# Designing a minibinder for a bacterial N-acetyltransferase domain

The target, a bacterial N-acetyltransferase domain-containing protein: MSEKFNNILLRDFKPEDYPQVIDLWLATGLGGAQRGDNLEVITRTLAHGGKLIILTDTISDKIIGTSWLTNDFRRIYLHHFCIDPAFQGKGLSHPLVIASVDYARLCGLQIKLEVHKDNTKAIELYKKHNFSFLGDYMVYIIRNL

The starting binder, 68 residues long: NEEELEYLEEEFDELVNAMEFLINQYLQYLKNGELTPPLRSSFIEDFKIILKFQEQTLEEIEEVLKKQ

On the target, the site spans an N-terminal loop and strand (S2 to L10), L55, a loop and helix running from G89 to D102, and helical residues K121, E124, K128 and H129. The binder meets it with two helices.

Every structure and outcome here is computed, so changes in binding are predictions rather than measurements. Each candidate is built on and compared with the template, the best design so far. Replacements are always in the binder.

## Candidate 1

Q: A18 rests against target H94, E20 and N24 hydrogen-bond to target S2, and T57 grazes target K128. What follows from A18E, E20L, N24A and T57E?

A: The calculation strongly disfavors them and yields no reliable complex. Glutamate may be too large or too charged for position 18, though four simultaneous changes obscure the cause.

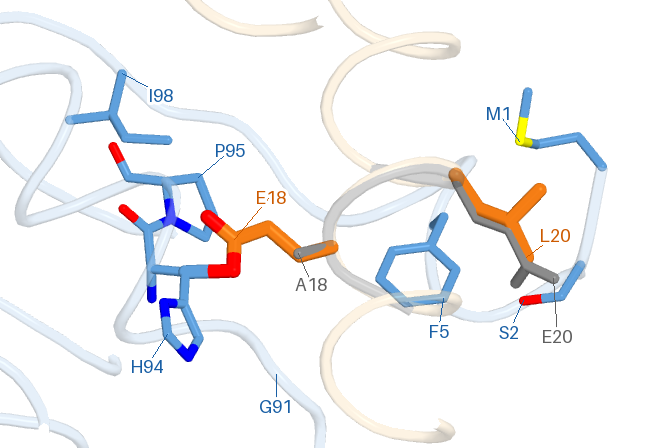
A18E and E20L near target S2, F5 and H94, with old side chains gray, new ones orange and target residues blue. Throughout, dashed lines are the polar contacts of just the one model drawn; only those that persist from model to model count as bonds in the text.

## Candidate 2

Q: E11 forms a salt bridge with target K128, while D46 touches target I98 near the like-charged D102. How do E11M and D46F fare?

A: They underperform in silico. F46 lies against target I98 and D102, but M11 hardly reaches K128. Losing the salt bridge may outweigh relieving the repulsion.

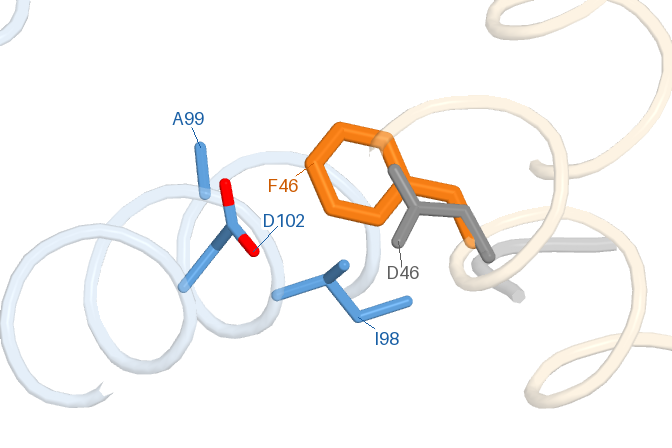
D46F beside target I98, A99 and D102.

## Candidate 3

Q: N17 hydrogen-bonds to target K4 and the K90 backbone, and F53 leans on target K128 and H129. What about N17G with F53L?

A: The pair ranks better and becomes the template. G17 gives up the hydrogen bonds and L53 retains only target K128. Elsewhere, E20 gains contact with target F5, and I50 with target H94. Smaller side chains might let the helices settle, but the contacts offer no clear explanation.

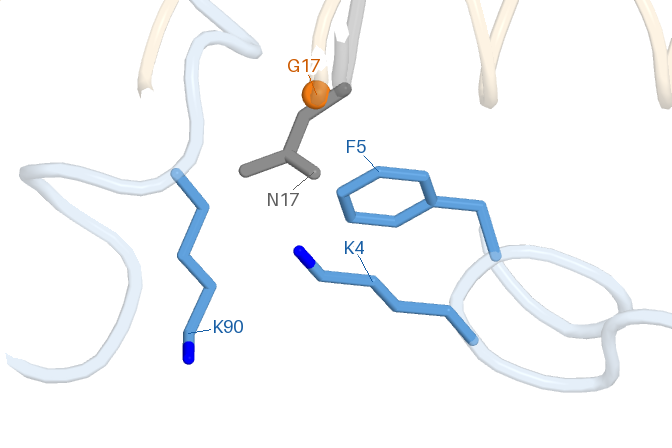
N17G beside target K4, F5 and K90.

## Candidate 4

Q: G17 skims target F5 and K90, E20 touches target F5, Q25 bonds to the target I8 backbone, and I49 meets target I98. What do G17W, E20Y, Q25L and I49M do?

A: They are predicted to be very damaging, and no trustworthy pose emerges. Two new rings may crowd the target's N-terminal loop, and leucine cannot make glutamine's side-chain hydrogen bond.

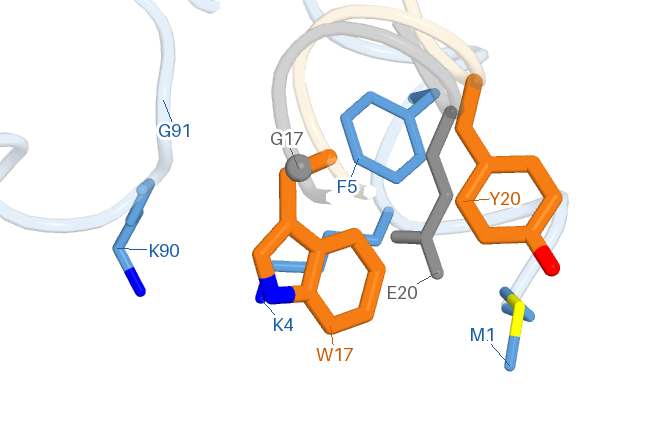
G17W and E20Y near target K4, F5 and K90.

## Candidate 5

Q: Y7 brushes target E124, E11 contacts target H94 and K128, L15 sits on target H94, and L22 grazes target P95. How do Y7S, E11K, L15M and L22M compare?

A: This candidate ranks worse. The methionines contact target H94 and P95, but S7 and K11 find no lasting partner, and E14 loses a salt bridge to target K121. Lysine probably suits position 11 poorly because target K128 is also positive.

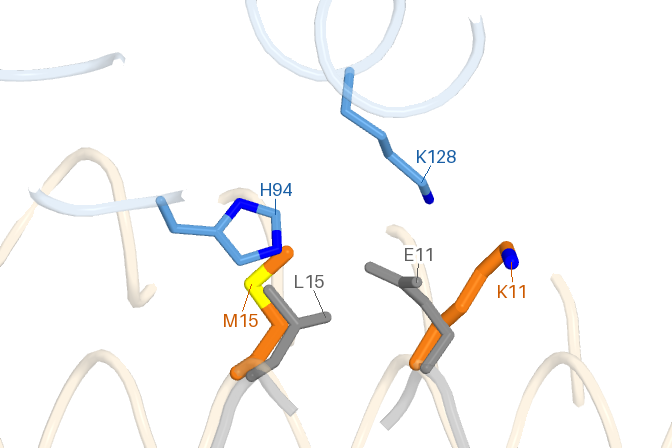
E11K and L15M near target H94 and K128.

## Candidate 6

Q: Y7 and E11 sit as before, L27 has no consistent partner, and Q28 bonds to the target N6 backbone. What comes of Y7K, E11D, L27K and Q28R?

A: The calculation favors them, and all four enter the template. K7 pairs with target E124 and D11 with target K128. K27 reaches target M1, while R28 keeps the backbone bond and adds contact with target L9. The two salt bridges plausibly help, offsetting the loss of Q25's bond to target I8.

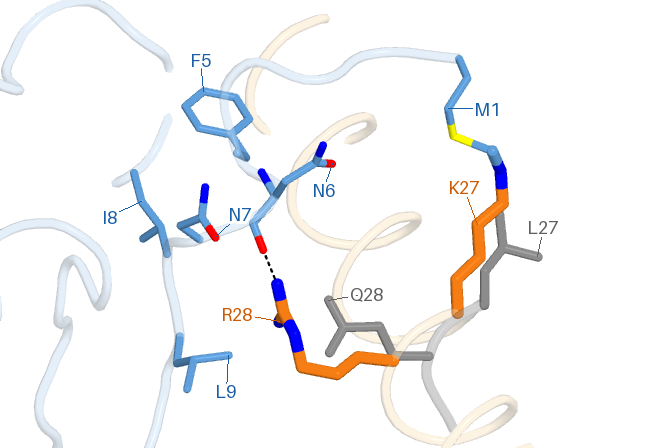
Q28R and L27K near target M1, N6 and L9.

## Candidate 7

Q: A18 nestles against target H94, and I49 against target I98. What happens with A18H and I49Y?

A: The candidate ranks far worse, with no dependable binding geometry. Both larger residues tried at position 18 accompany this result, suggesting little room there, although tyrosine at 49 could also interfere.

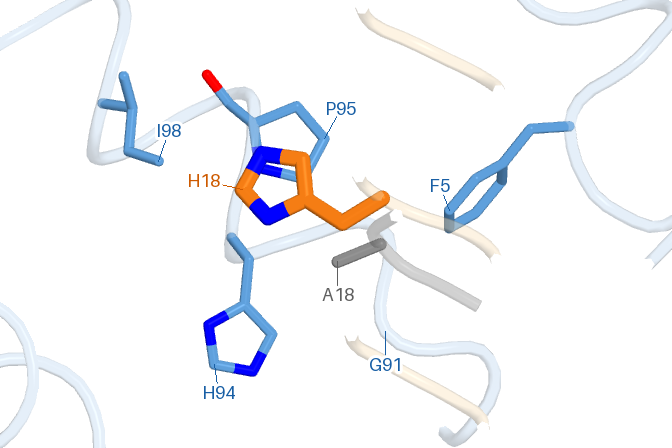
A18H near target G91, H94 and P95.

## Candidate 8

Q: E14 lies along target G89 and G91 and pairs with K121. F21 sits among target F5, I8, L10, L55, L92 and P95. How do E14R and F21G perform?

A: They underperform badly in silico, and the complex cannot be modelled with confidence. Glycine would empty a hydrophobic pocket, and arginine would face a like charge. Either could be responsible.

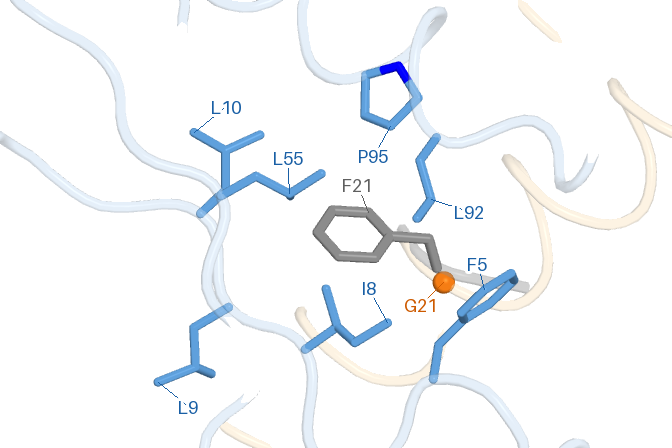
F21G, laid onto the template's pose, among target F5, I8, L10, L55, L92 and P95.

## Candidate 9

Q: D11 and L53 both contact target K128, and R28 engages target N6 and L9. What is the effect of D11N, R28V and L53K?

A: The predicted damage is large. N11 makes a hydrogen bond in place of the salt bridge, V28 loses the bond to target N6, and K53 bonds to the target K128 backbone. Trading an acid for a base around that lysine probably hurts, as may the shorter reach at 28.

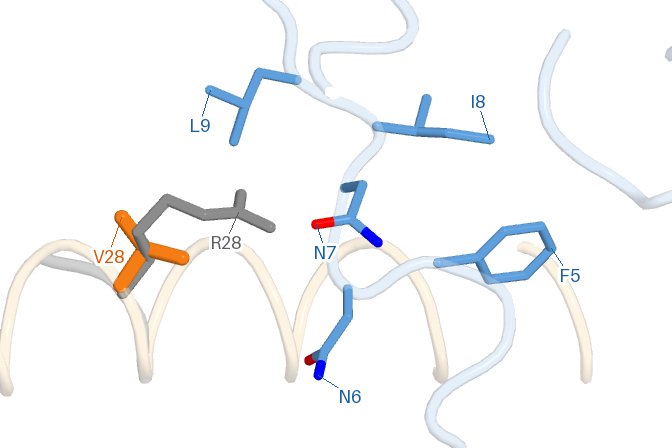
R28V beside target N6, I8 and L9.

## Candidate 10

Q: L22 just reaches target P95, N24 skims the target's N-terminal loop, and D46 touches target I98 near D102. Where do L22Y, N24A and D46Y lead?

A: They outperform the template in silico and are carried forward. Y22 covers target P95 and I98, A24 fits against target F5, and Y46 keeps I98 while hydrogen-bonding to target D102. Q25 regains its bond to target I8. Tyrosine likely suits 46 because its ring meets a greasy residue while its hydroxyl can satisfy an acid. N24A also appeared in candidate 1, so the accompanying replacements evidently matter.

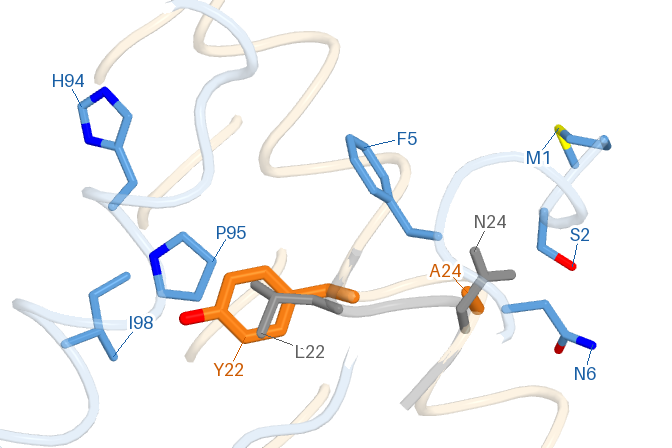
N24A and L22Y near target F5, P95 and I98.

## Candidate 11

Q: A24 touches target F5, R28 bonds to target N6, and Y46 engages target I98 and D102. How are A24V, R28I and Y46M judged?

A: They are heavily disfavored by the calculation. V24 still meets target F5 and M46 spreads over target I98, A99 and D102, but the hydrogen bonds from 28 and 46 vanish. E14 also loses its salt bridge to target K121. The nonpolar contacts apparently cannot compensate.

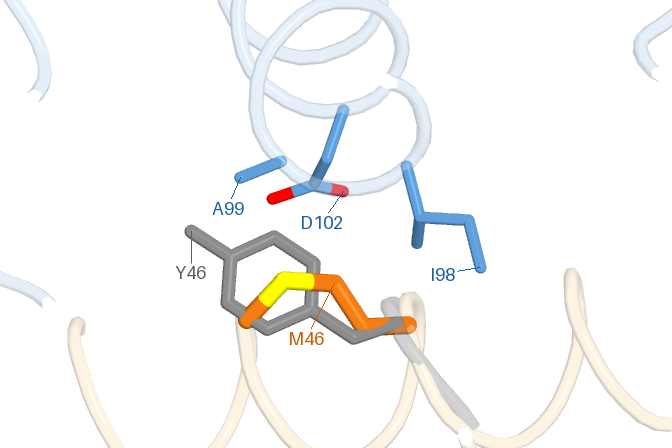
Y46M near target I98, A99 and D102, with the template laid onto the new pose.

## Candidate 12

Q: F21 fills its pocket, Y22 covers target P95 and I98, I23 has no regular partner, and A24 meets target F5. What results from F21L, Y22N, I23N and A24L?

A: The ranking is much worse. L21 retains only target I8 and P95, neither asparagine holds a contact, and L24 stays on target F5. Salt bridges to target K4 and K121 also disappear. A shrunken hydrophobic core is a likely cause.

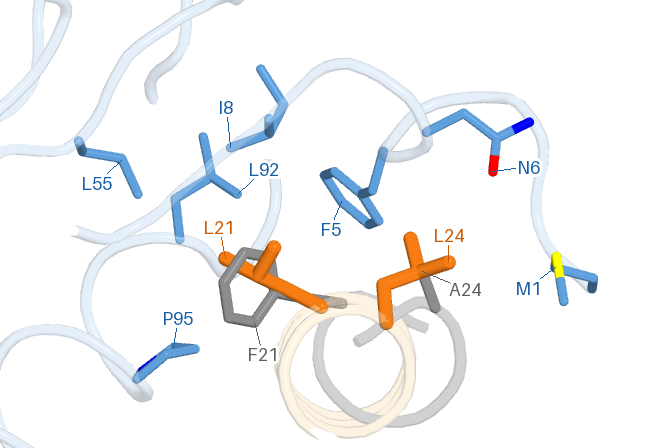
F21L and A24L near target F5, I8, L92 and P95.

## Candidate 13

Q: K7 pairs with target E124, F21 occupies the pocket, K27 grazes target S2, and L53 touches target K128. What about K7H, F21L, K27W and L53W?

A: The calculation strongly disfavors this set and finds no convincing pose. Leucine may again underfill the pocket, though weaker charge at 7 or the bulky tryptophans could contribute.

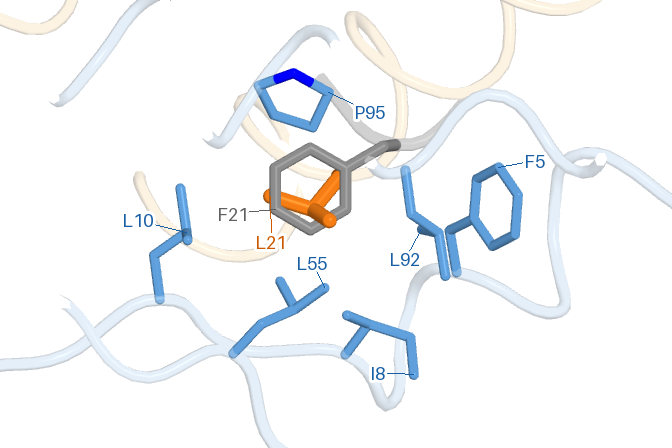
F21L among target F5, I8, L10, L92 and P95.

## Candidate 14

Q: Neither E55 nor K67 of the binder keeps contact with the target. What do E55R and K67R change?

A: They are predicted to be tolerated, ranking about level, and the template stays. Both arginines remain clear of the target, which probably explains the indifference.

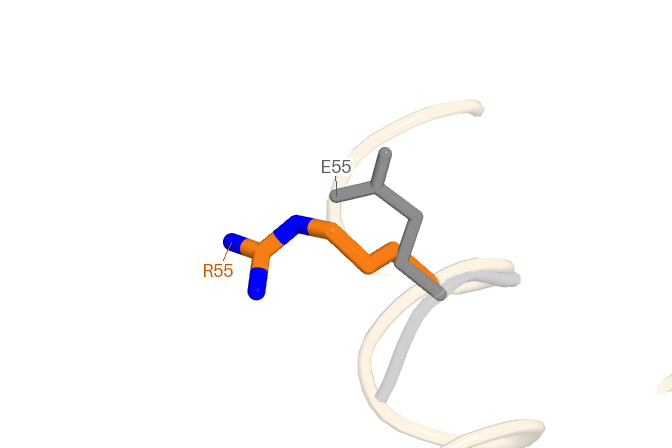
E55R, with no target residue close enough to draw.

## Candidate 15

Q: The binder's E9 and L51 also lack stable target contacts. How do E9L and L51A rank?

A: The ranking is essentially unchanged, and neither is kept. Neither new side chain engages the target, so the interface presumably feels little effect.

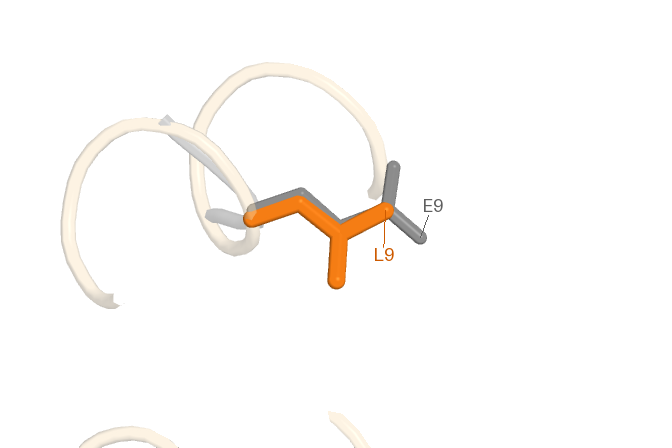
E9L, with no target residue near enough to show.

## Candidate 16

Q: A24, R28, I49 and L53 contact target F5, N6, I98 and K128, respectively. What follows from A24E, R28N, I49Q and L53N?

A: They underperform by a wide margin in silico. E24 touches target F5 and N6, while N28 loses the backbone bond. Q49 and N53 gain hydrogen bonds to target H129 and the K128 backbone, but these may not repay placing polar groups where nonpolar ones sat.

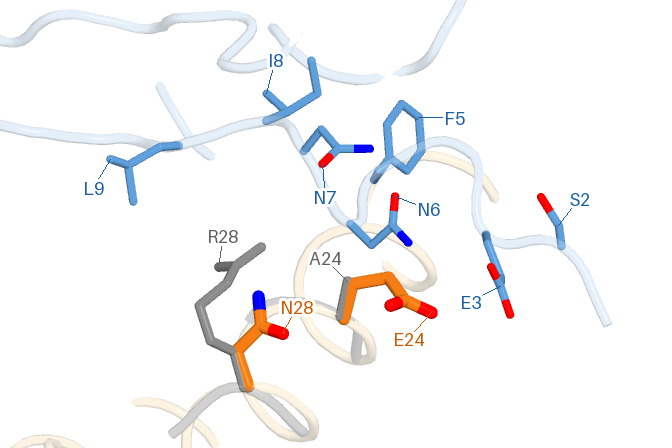
A24E and R28N near target F5, N6 and L9.

## What this target wants

Candidate 10 is the best design overall, ranking far better than the start with a confidently predicted interface. It carries Y7K, E11D, N17G, L22Y, N24A, L27K, Q28R, D46Y and F53L.

Its sequence: NEEELEKLEEDFDELVGAMEFYIAQYKRYLKNGELTPPLRSSFIEYFKIILKLQEQTLEEIEEVLKKQ

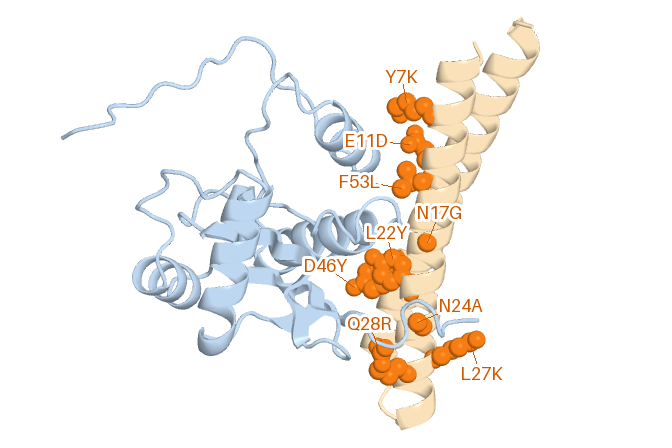
The final complex, with the target pale blue, the binder pale orange and side chains that differ from the start as orange spheres.

Because replacements came in groups, individual preferences are inferences. The predictions favor a hydrophobic center: F21 in the pocket of target F5, I8, L10, L92 and P95, with Y22, Y46 and I49 around target I98. L15 and a small A18 rest on target H94, and L53 on target K128. Small residues also appear to suit binder positions 17 and 24.

Around this center, the predictions favor complementary charges, with binder K7, D11, E14 and E20 facing target E124, K128, K121 and K4, respectively. They also favor hydrogen bonds from Q25 and R28 to the target's backbone, and from Y46 to target D102.

On the same computed evidence, avoid shrinking F21, enlarging positions 17, 18 or 24, removing the acids at 11 and 14, shortening R28, or making 49 and 53 polar.